Scientist: The target is a STAS domain-containing protein from Beijerinckiaceae, possibly just one domain of it: MGETQGNTAPSNRAQEPRRARIVELPAALDLKAAAPLVAELLACRGDELLVDASRVERLGGQCLQALMSAAMTWKADELPLAIVDASQDFIDGLRRFGVALEDLTDRDFTK

The starting binder is a nanobody: QVQLQESGGGLVQAGGSLRLSCAASGTDFIIIMMGWYRQAPGKEREFVAAIMSGGSTDYADSVKGRFTISRDNAKNTVYLQMNSLKPEDTAVYYCAVIVRRAGSPYVYIYWGQGTQVTVSS

Backbone model:
Amino acid sequence: MGETQGNTAPSNRAQEPRRARIVELPAALDLKAAAPLVAELLACRGDELLVDASRVERLGGQCLQALMSAAMTWKADELPLAIVDASQDFIDGLRRFGVALEDLTDRDFTK
Amino acid sequence: QVQLQESGGGLVQAGGSLRLSCAASGTDFIIIMMGWYRQAPGKEREFVAAIMSGGSTDYADSVKGRFTISRDNAKNTVYLQMNSLKPEDTAVYYCAVIVRRAGSPYVYIYWGQGTQVTVSS
Repeated sequence: MGETQGNTAPSNRAQEPRRARIVELPAALDLKAAAPLVAELLACRGDELLVDASRVERLGGQCLQALMSAAMTWKADELPLAIVDASQDFIDGLRRFGVALEDLTDRDFTK
Repeated sequence: QVQLQESGGGLVQAGGSLRLSCAASGTDFIIIMMGWYRQAPGKEREFVAAIMSGGSTDYADSVKGRFTISRDNAKNTVYLQMNSLKPEDTAVYYCAVIVRRAGSPYVYIYWGQGTQVTVSS
């Protein structure tokens, strides 16, 4: 095959497109949200994952640790994980902890 | 089912401009992300630019300041304005979209068939 491990154009036989799970983060990613977040992320293990951060208003250290651990887990599993539609409060939260969005998201998710 | 139609590729002299378009059509979908990727002969496909449904954008370092991604939500169309083109930009450019259907825990990734961009020196 002259292509990389990436995609080819979909076949004209209308095969099922590549799919991923999506998880919508709650507005408050505080200490109490950490265990439910870990459980939800683990339930998606084995699938490609999009994390929708559009509703996030607060980001605590425990939830950030959970997200960073998920990014490492998905990388070790050789499956993509991406953060999409990150709110400004999420971005500002990452900055306060010295974390770049690039540390959490696979820019090449669709590849 | 979602179908993607790319257009706007072609041959252009270095320093010139091209505008790529990708229209998504179909029913019962919400676009999460639209983006452009490119593949030069003998190289892996690489990220060029993406625009999220909320309007935020991201660009590869090699195209920042020269390329601009935009979208028309009414038409479900993404555009890539490519200025100051260099021979190194020569590649097949692929449109990609990520869509969601209401109530589904899944999203779906669709690719266009690609459009050739050739920049002559």

How does it sit, numbering each chain sequentially rather than by an antibody scheme?

Colleague: Its CDR3 runs along a target strand, pairing backbone to backbone with Arg18, Ala20 and Ile22. CDR2 meets the target's Val84, Asp85 and Arg107, while framework residues touch its tail around Thr110. All structures and binding effects here are computed and would need confirming by experiment.

Scientist: The binder's Tyr108, in CDR3, rests against the target's Pro17 and Arg19. Tell me what Y108E does to affinity.

Colleague: It raises predicted affinity and becomes the baseline. Glu108 keeps only the Pro17 contact, so packing doesn't explain the gain. A negative charge may suit this arginine-rich stretch of the target.

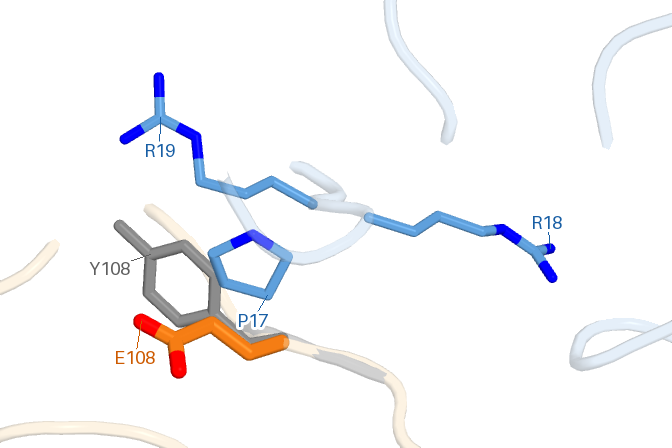
Y108E beside the target's Pro17, Arg18 and Arg19, with the old side chain gray, the new one orange and target residues blue. The close-ups each come from a single predicted structure, whose polar contacts are dashed; the description keeps to bonds found in a majority of the models.

Scientist: Ile98 in CDR3 packs against the target's Leu50, Phe109 and Thr110. Characterise the effect of I98T.

Colleague: Neutral: predicted binding is about the same, so Ile98 stays. The smaller, polar threonine only grazes Leu50, and the binder's Ile109 loses its contact with Thr110. That packing appears dispensable.

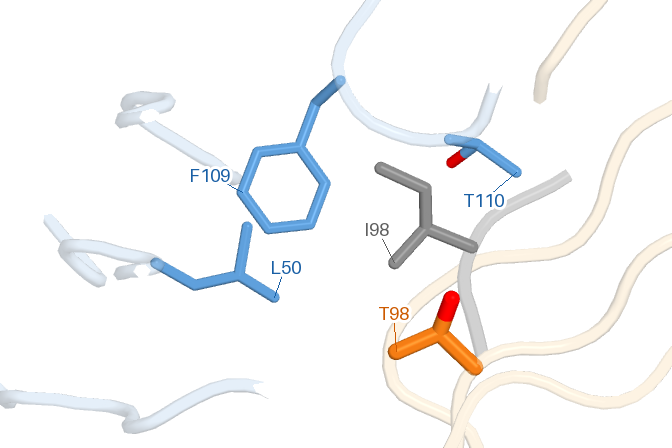
I98T with the target's Leu50, Phe109 and Thr110.

Scientist: Ser104 in CDR3 just brushes the target's Ile22. S104L: good idea or bad?

Colleague: Neither; modelled binding holds steady, and serine stays. Leucine also only brushes Ile22, so its bulk seems to go unused. Elsewhere, the binder's Glu108 gains a salt bridge to the target's Arg19, and Tyr106 loses contact with the target's Arg21.

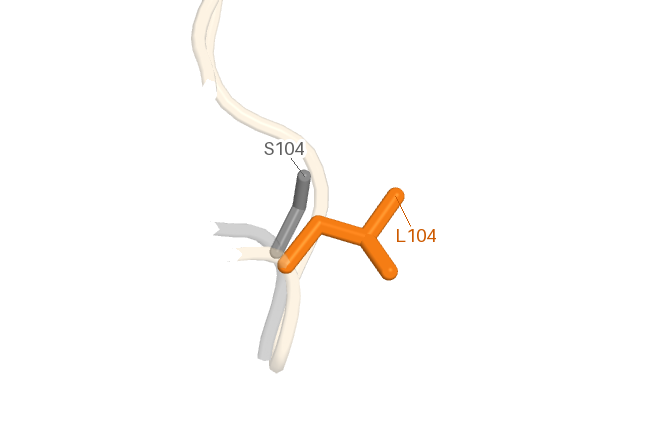
S104L, with no target residue close enough to draw.

Scientist: Val107 in CDR3 pairs with the backbone of the target's Ala20 and packs against Ala20, Ile22 and Leu50. What does V107A do?

Colleague: It leaves predicted affinity essentially unchanged, and we keep valine. Alanine packs only against Ile22 but retains the backbone hydrogen bond, which may matter more.

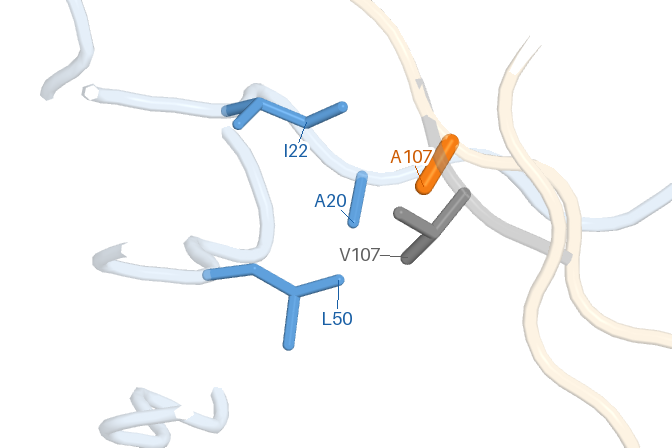
V107A with the target's Ala20, Ile22 and Leu50.

Scientist: The binder's Tyr110, ending CDR3, lies against the target's Pro17. Characterise Y110V.

Colleague: Unfavourable: computed binding suffers, so tyrosine stays. Valine makes no lasting target contact. Aromatic rings stack well on proline, and valine is probably too short to substitute.

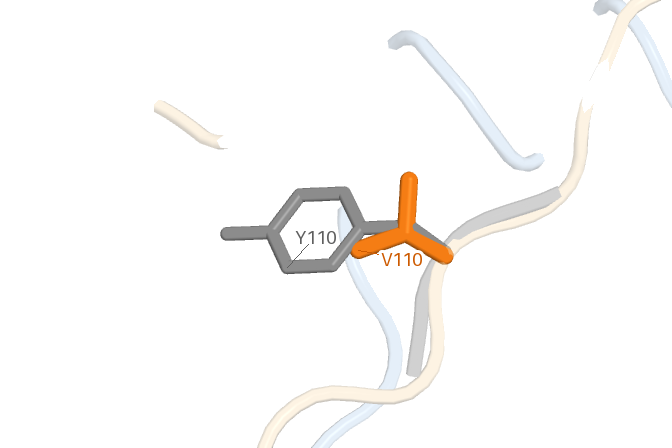
Y110V, with the old binder laid onto the new pose and no target residue close enough to draw.

Scientist: Asp58 in CDR2 forms a salt bridge with the target's Arg107. Is D58E a good idea?

Colleague: A bad one; predicted binding drops, and aspartate stays. Glutamate keeps the bridge and adds packing against Arg107, so the contacts don't explain the loss. Holding a longer, more flexible side chain in place may cost more.

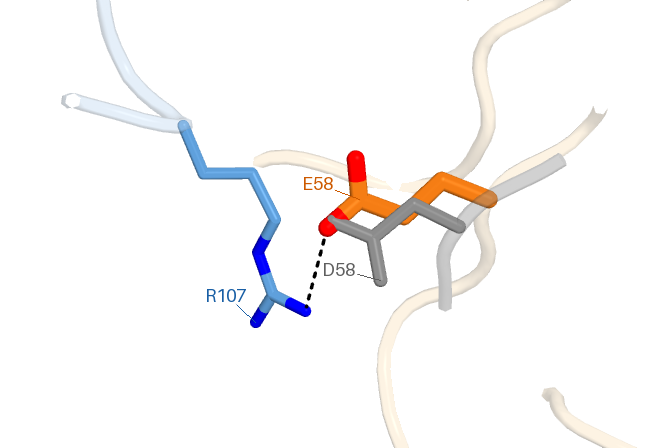
D58E with the target's Arg107.

Scientist: Gly54 in CDR2 hydrogen-bonds through its backbone to the target's Asp85. Tell me what G54N does.

Colleague: It raises predicted affinity, and joins Y108E in the baseline. Asparagine keeps that bond, packs against Asp85 and hydrogen-bonds to the backbone of Asp85 and Ala86. Its amide probably secures this target loop in a way glycine, with no side chain, cannot.

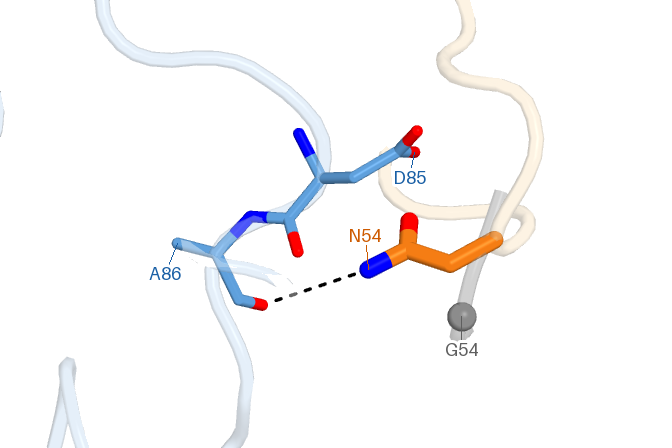
G54N with the target's Asp85 and Ala86.

Scientist: Back to the binder's Tyr110, on the target's Pro17. How would you characterise Y110W?

Colleague: Neutral: modelled binding hardly moves, so we keep tyrosine. Tryptophan still lies against Pro17, and its larger ring seems to add nothing.

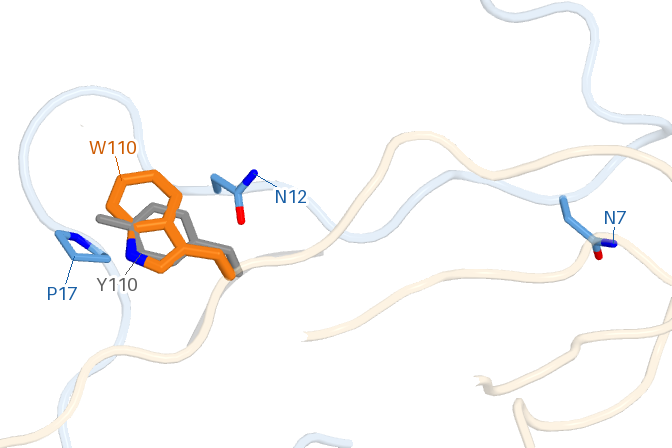
Y110W with the target's Asn7, Asn12 and Pro17.

Scientist: Ser53 in CDR2 now hydrogen-bonds to the target's Asp85 through both backbone and side chain. S53H: good or bad?

Colleague: Neither, really. Predicted binding holds, and serine stays. Histidine keeps only the backbone bond, suggesting the hydroxyl is expendable, at least with Asn54 next door.

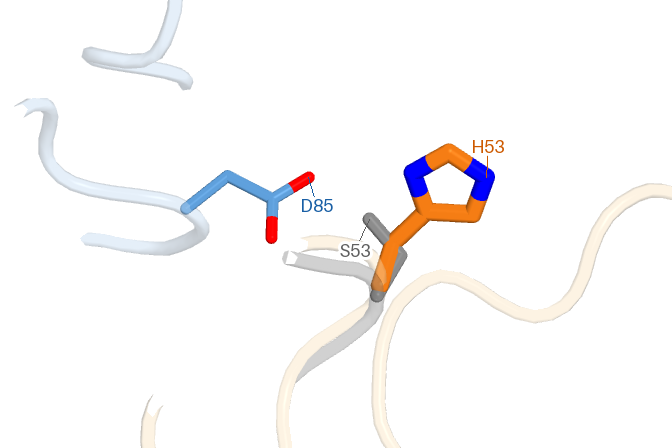
S53H with the target's Asp85.

Scientist: Ile109 in CDR3 pairs with the backbone of the target's Arg18 and packs against Arg18, Phe109 and Thr110. What does I109R do to affinity?

Colleague: It lowers predicted affinity sharply, so isoleucine stays. Arginine keeps the backbone pairing, and even gains a salt bridge to the target's Glu48 and a hydrogen bond to Phe109's backbone. But it puts positive charge beside Arg18 and loses the Thr110 packing, while the binder's Arg45 loses its backbone bond to the target's Lys111. Repulsion and a disturbed tail probably outweigh the new bonds.

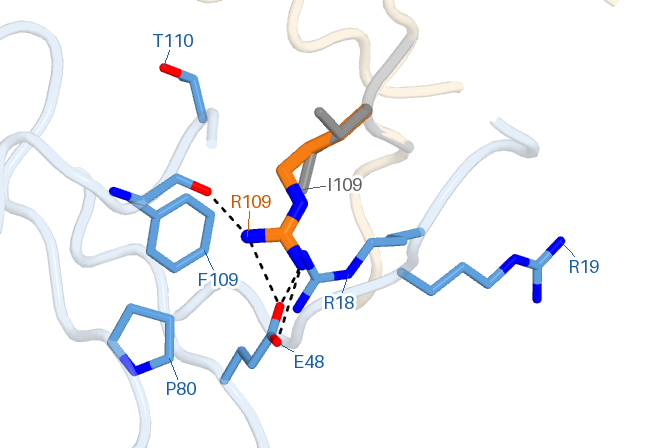
I109R with the target's Arg18, Arg19, Glu48, Pro80, Phe109 and Thr110.

Scientist: The binder's Ile98 still packs against the target's Leu50, Phe109 and Thr110. Characterise I98T with Asn54 present.

Colleague: Neutral again in the prediction, and not carried forward. Threonine grazes Leu50 and Thr110, and the binder's Ile109 again loses Thr110. The tolerance holds in both backgrounds.

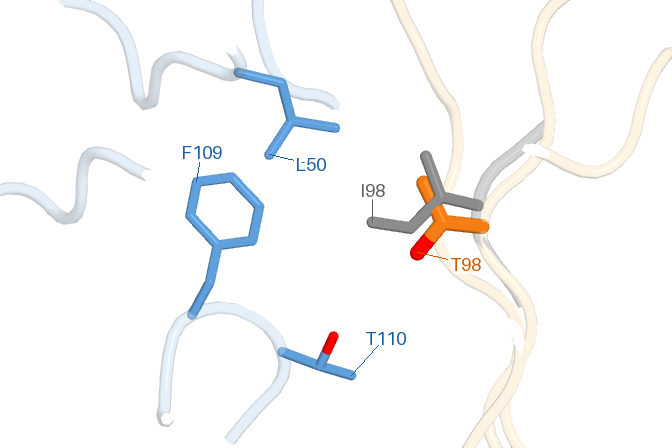
I98T with the target's Leu50, Phe109 and Thr110.

Scientist: In this baseline, Ile32 in CDR1 only skims the target's Leu50 and Asp85. Is I32V a good idea or a bad one?

Colleague: Neither; expected binding is steady, and isoleucine stays. Valine settles against the target's Val84 instead, apparently trading one modest contact for another.

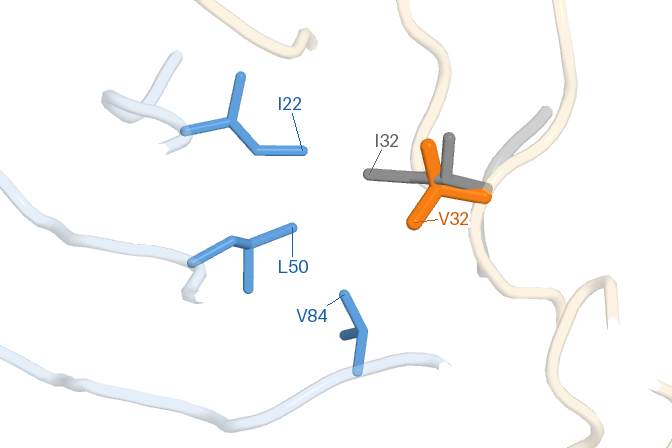
I32V with the target's Ile22, Leu50 and Val84.

Scientist: Tell me what Y110F does, given that the binder's tyrosine rests on the target's Pro17.

Colleague: It leaves predicted affinity about level, so the baseline stands. Phenylalanine keeps the Pro17 contact, and the binder's Trp111 picks up packing against the target's Lys111. Taken with the valine and tryptophan variants, this suggests the ring matters and the hydroxyl doesn't.

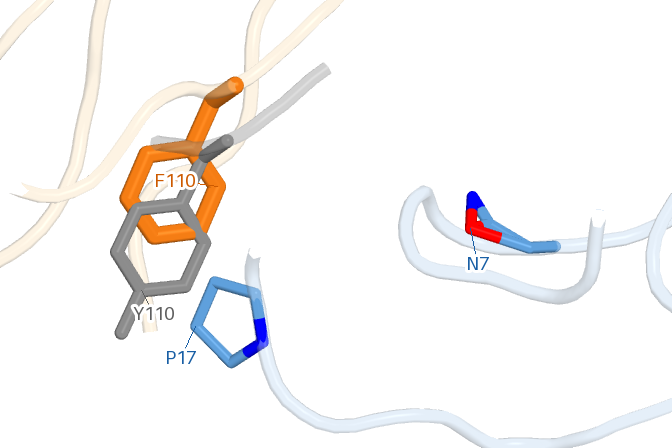
Y110F with the target's Asn7 and Pro17.

Scientist: Tyr59 in CDR2 makes only glancing contact with the target's Arg107. Characterise Y59W.

Colleague: Neutral: computed binding is much the same, and tyrosine stays. Tryptophan's contact is just as faint, so the position is probably too peripheral for a larger ring to help.

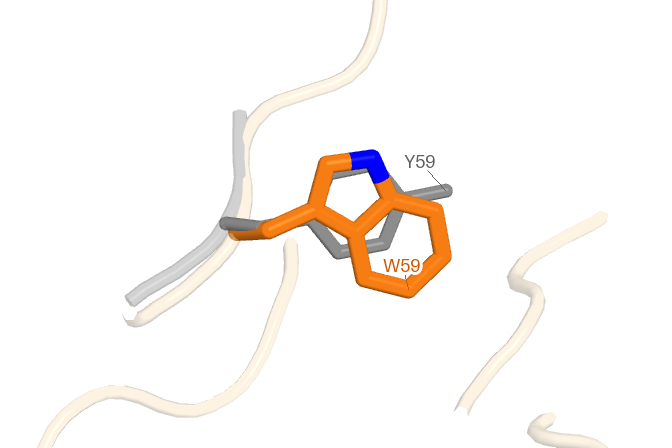
Y59W, with no target residue close enough to draw.

Scientist: The binder's Asn54 packs against the target's Asp85 and bonds to it and to Ala86. N54T: good idea or bad?

Colleague: Bad idea; predicted binding drops, so asparagine stays. Threonine still packs against Asp85 and hydrogen-bonds to it, but loses the bonds to the backbone of Asp85 and Ala86. Those are likely what makes the amide valuable.

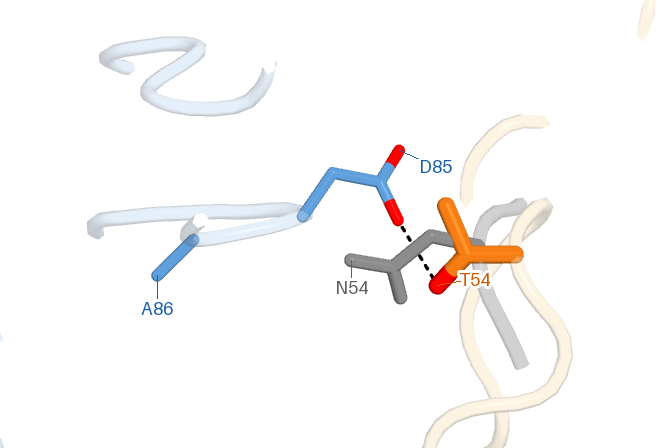
N54T with the target's Asp85 and Ala86.

Scientist: Pro105 in CDR3 pairs with the backbone of the target's Ile22. What does P105V do?

Colleague: It leaves modelled affinity roughly unchanged, and we keep proline. Valine preserves the pairing and adds packing against the target's Arg21, so proline's rigidity seems unnecessary.

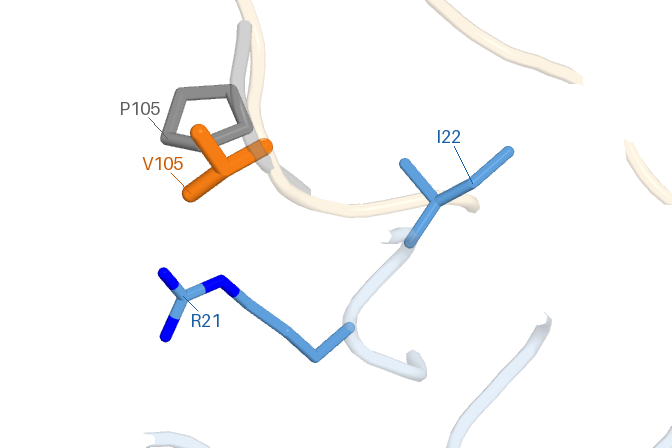
P105V with the target's Arg21 and Ile22.

Scientist: And how would you characterise P105E, at that same proline paired with the target's Ile22?

Colleague: Neutral: predicted binding barely shifts, and proline stays. Glutamate keeps the pairing and forms a salt bridge with Arg21. Water may compete for that bridge; the backbone bond, common to all these variants, looks more important.

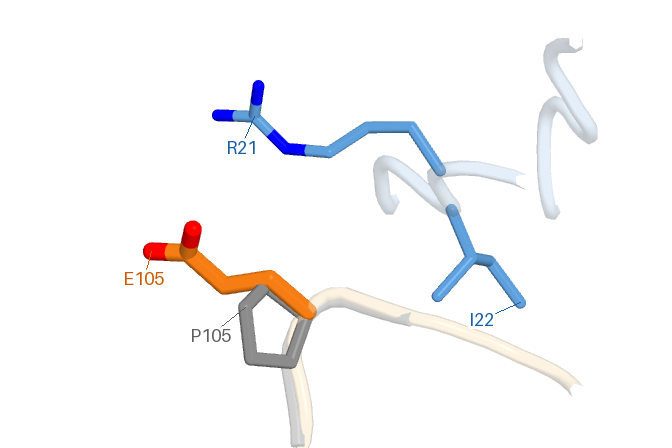
P105E with the target's Arg21 and Ile22.

Scientist: Which design is best overall?

Colleague: The one carrying Y108E and G54N, predicted to bind far better than the start, with a confidently modelled interface: QVQLQESGGGLVQAGGSLRLSCAASGTDFIIIMMGWYRQAPGKEREFVAAIMSNGSTDYADSVKGRFTISRDNAKNTVYLQMNSLKPEDTAVYYCAVIVRRAGSPYVEIYWGQGTQVTVSS

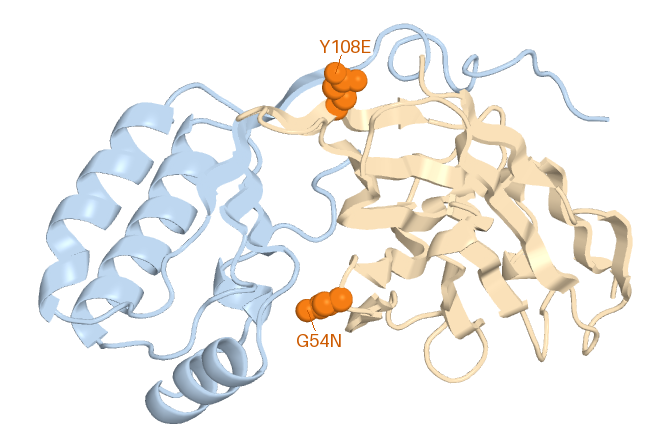
The final complex, with the target pale blue, the binder pale orange and the side chains that differ from the start as orange spheres.

Scientist: So what does this target want from a binder?

Colleague: The predictions favor a CDR3 whose positions 105, 107 and 109 pair with the backbone of the target's Ile22, Ala20 and Arg18. They favor hydrophobic isoleucine at binder position 109 and an aromatic ring at 110, against the target's Pro17. Glutamate beats tyrosine at 108, perhaps through general charge attraction, since it has no steady contact in the final model. In CDR2, they favor asparagine at 54, reaching the backbone of the target's Asp85 and Ala86, and aspartate at 58, facing its Arg107.

Binder positions 32, 53, 59, 98, 104, 105 and 107 tolerate the edits tried. The predictions argue against valine at 110, threonine at 54, glutamate at 58 and, most strongly, arginine at 109, beside the target's Arg18. An extra salt bridge or more packing doesn't by itself improve predicted binding.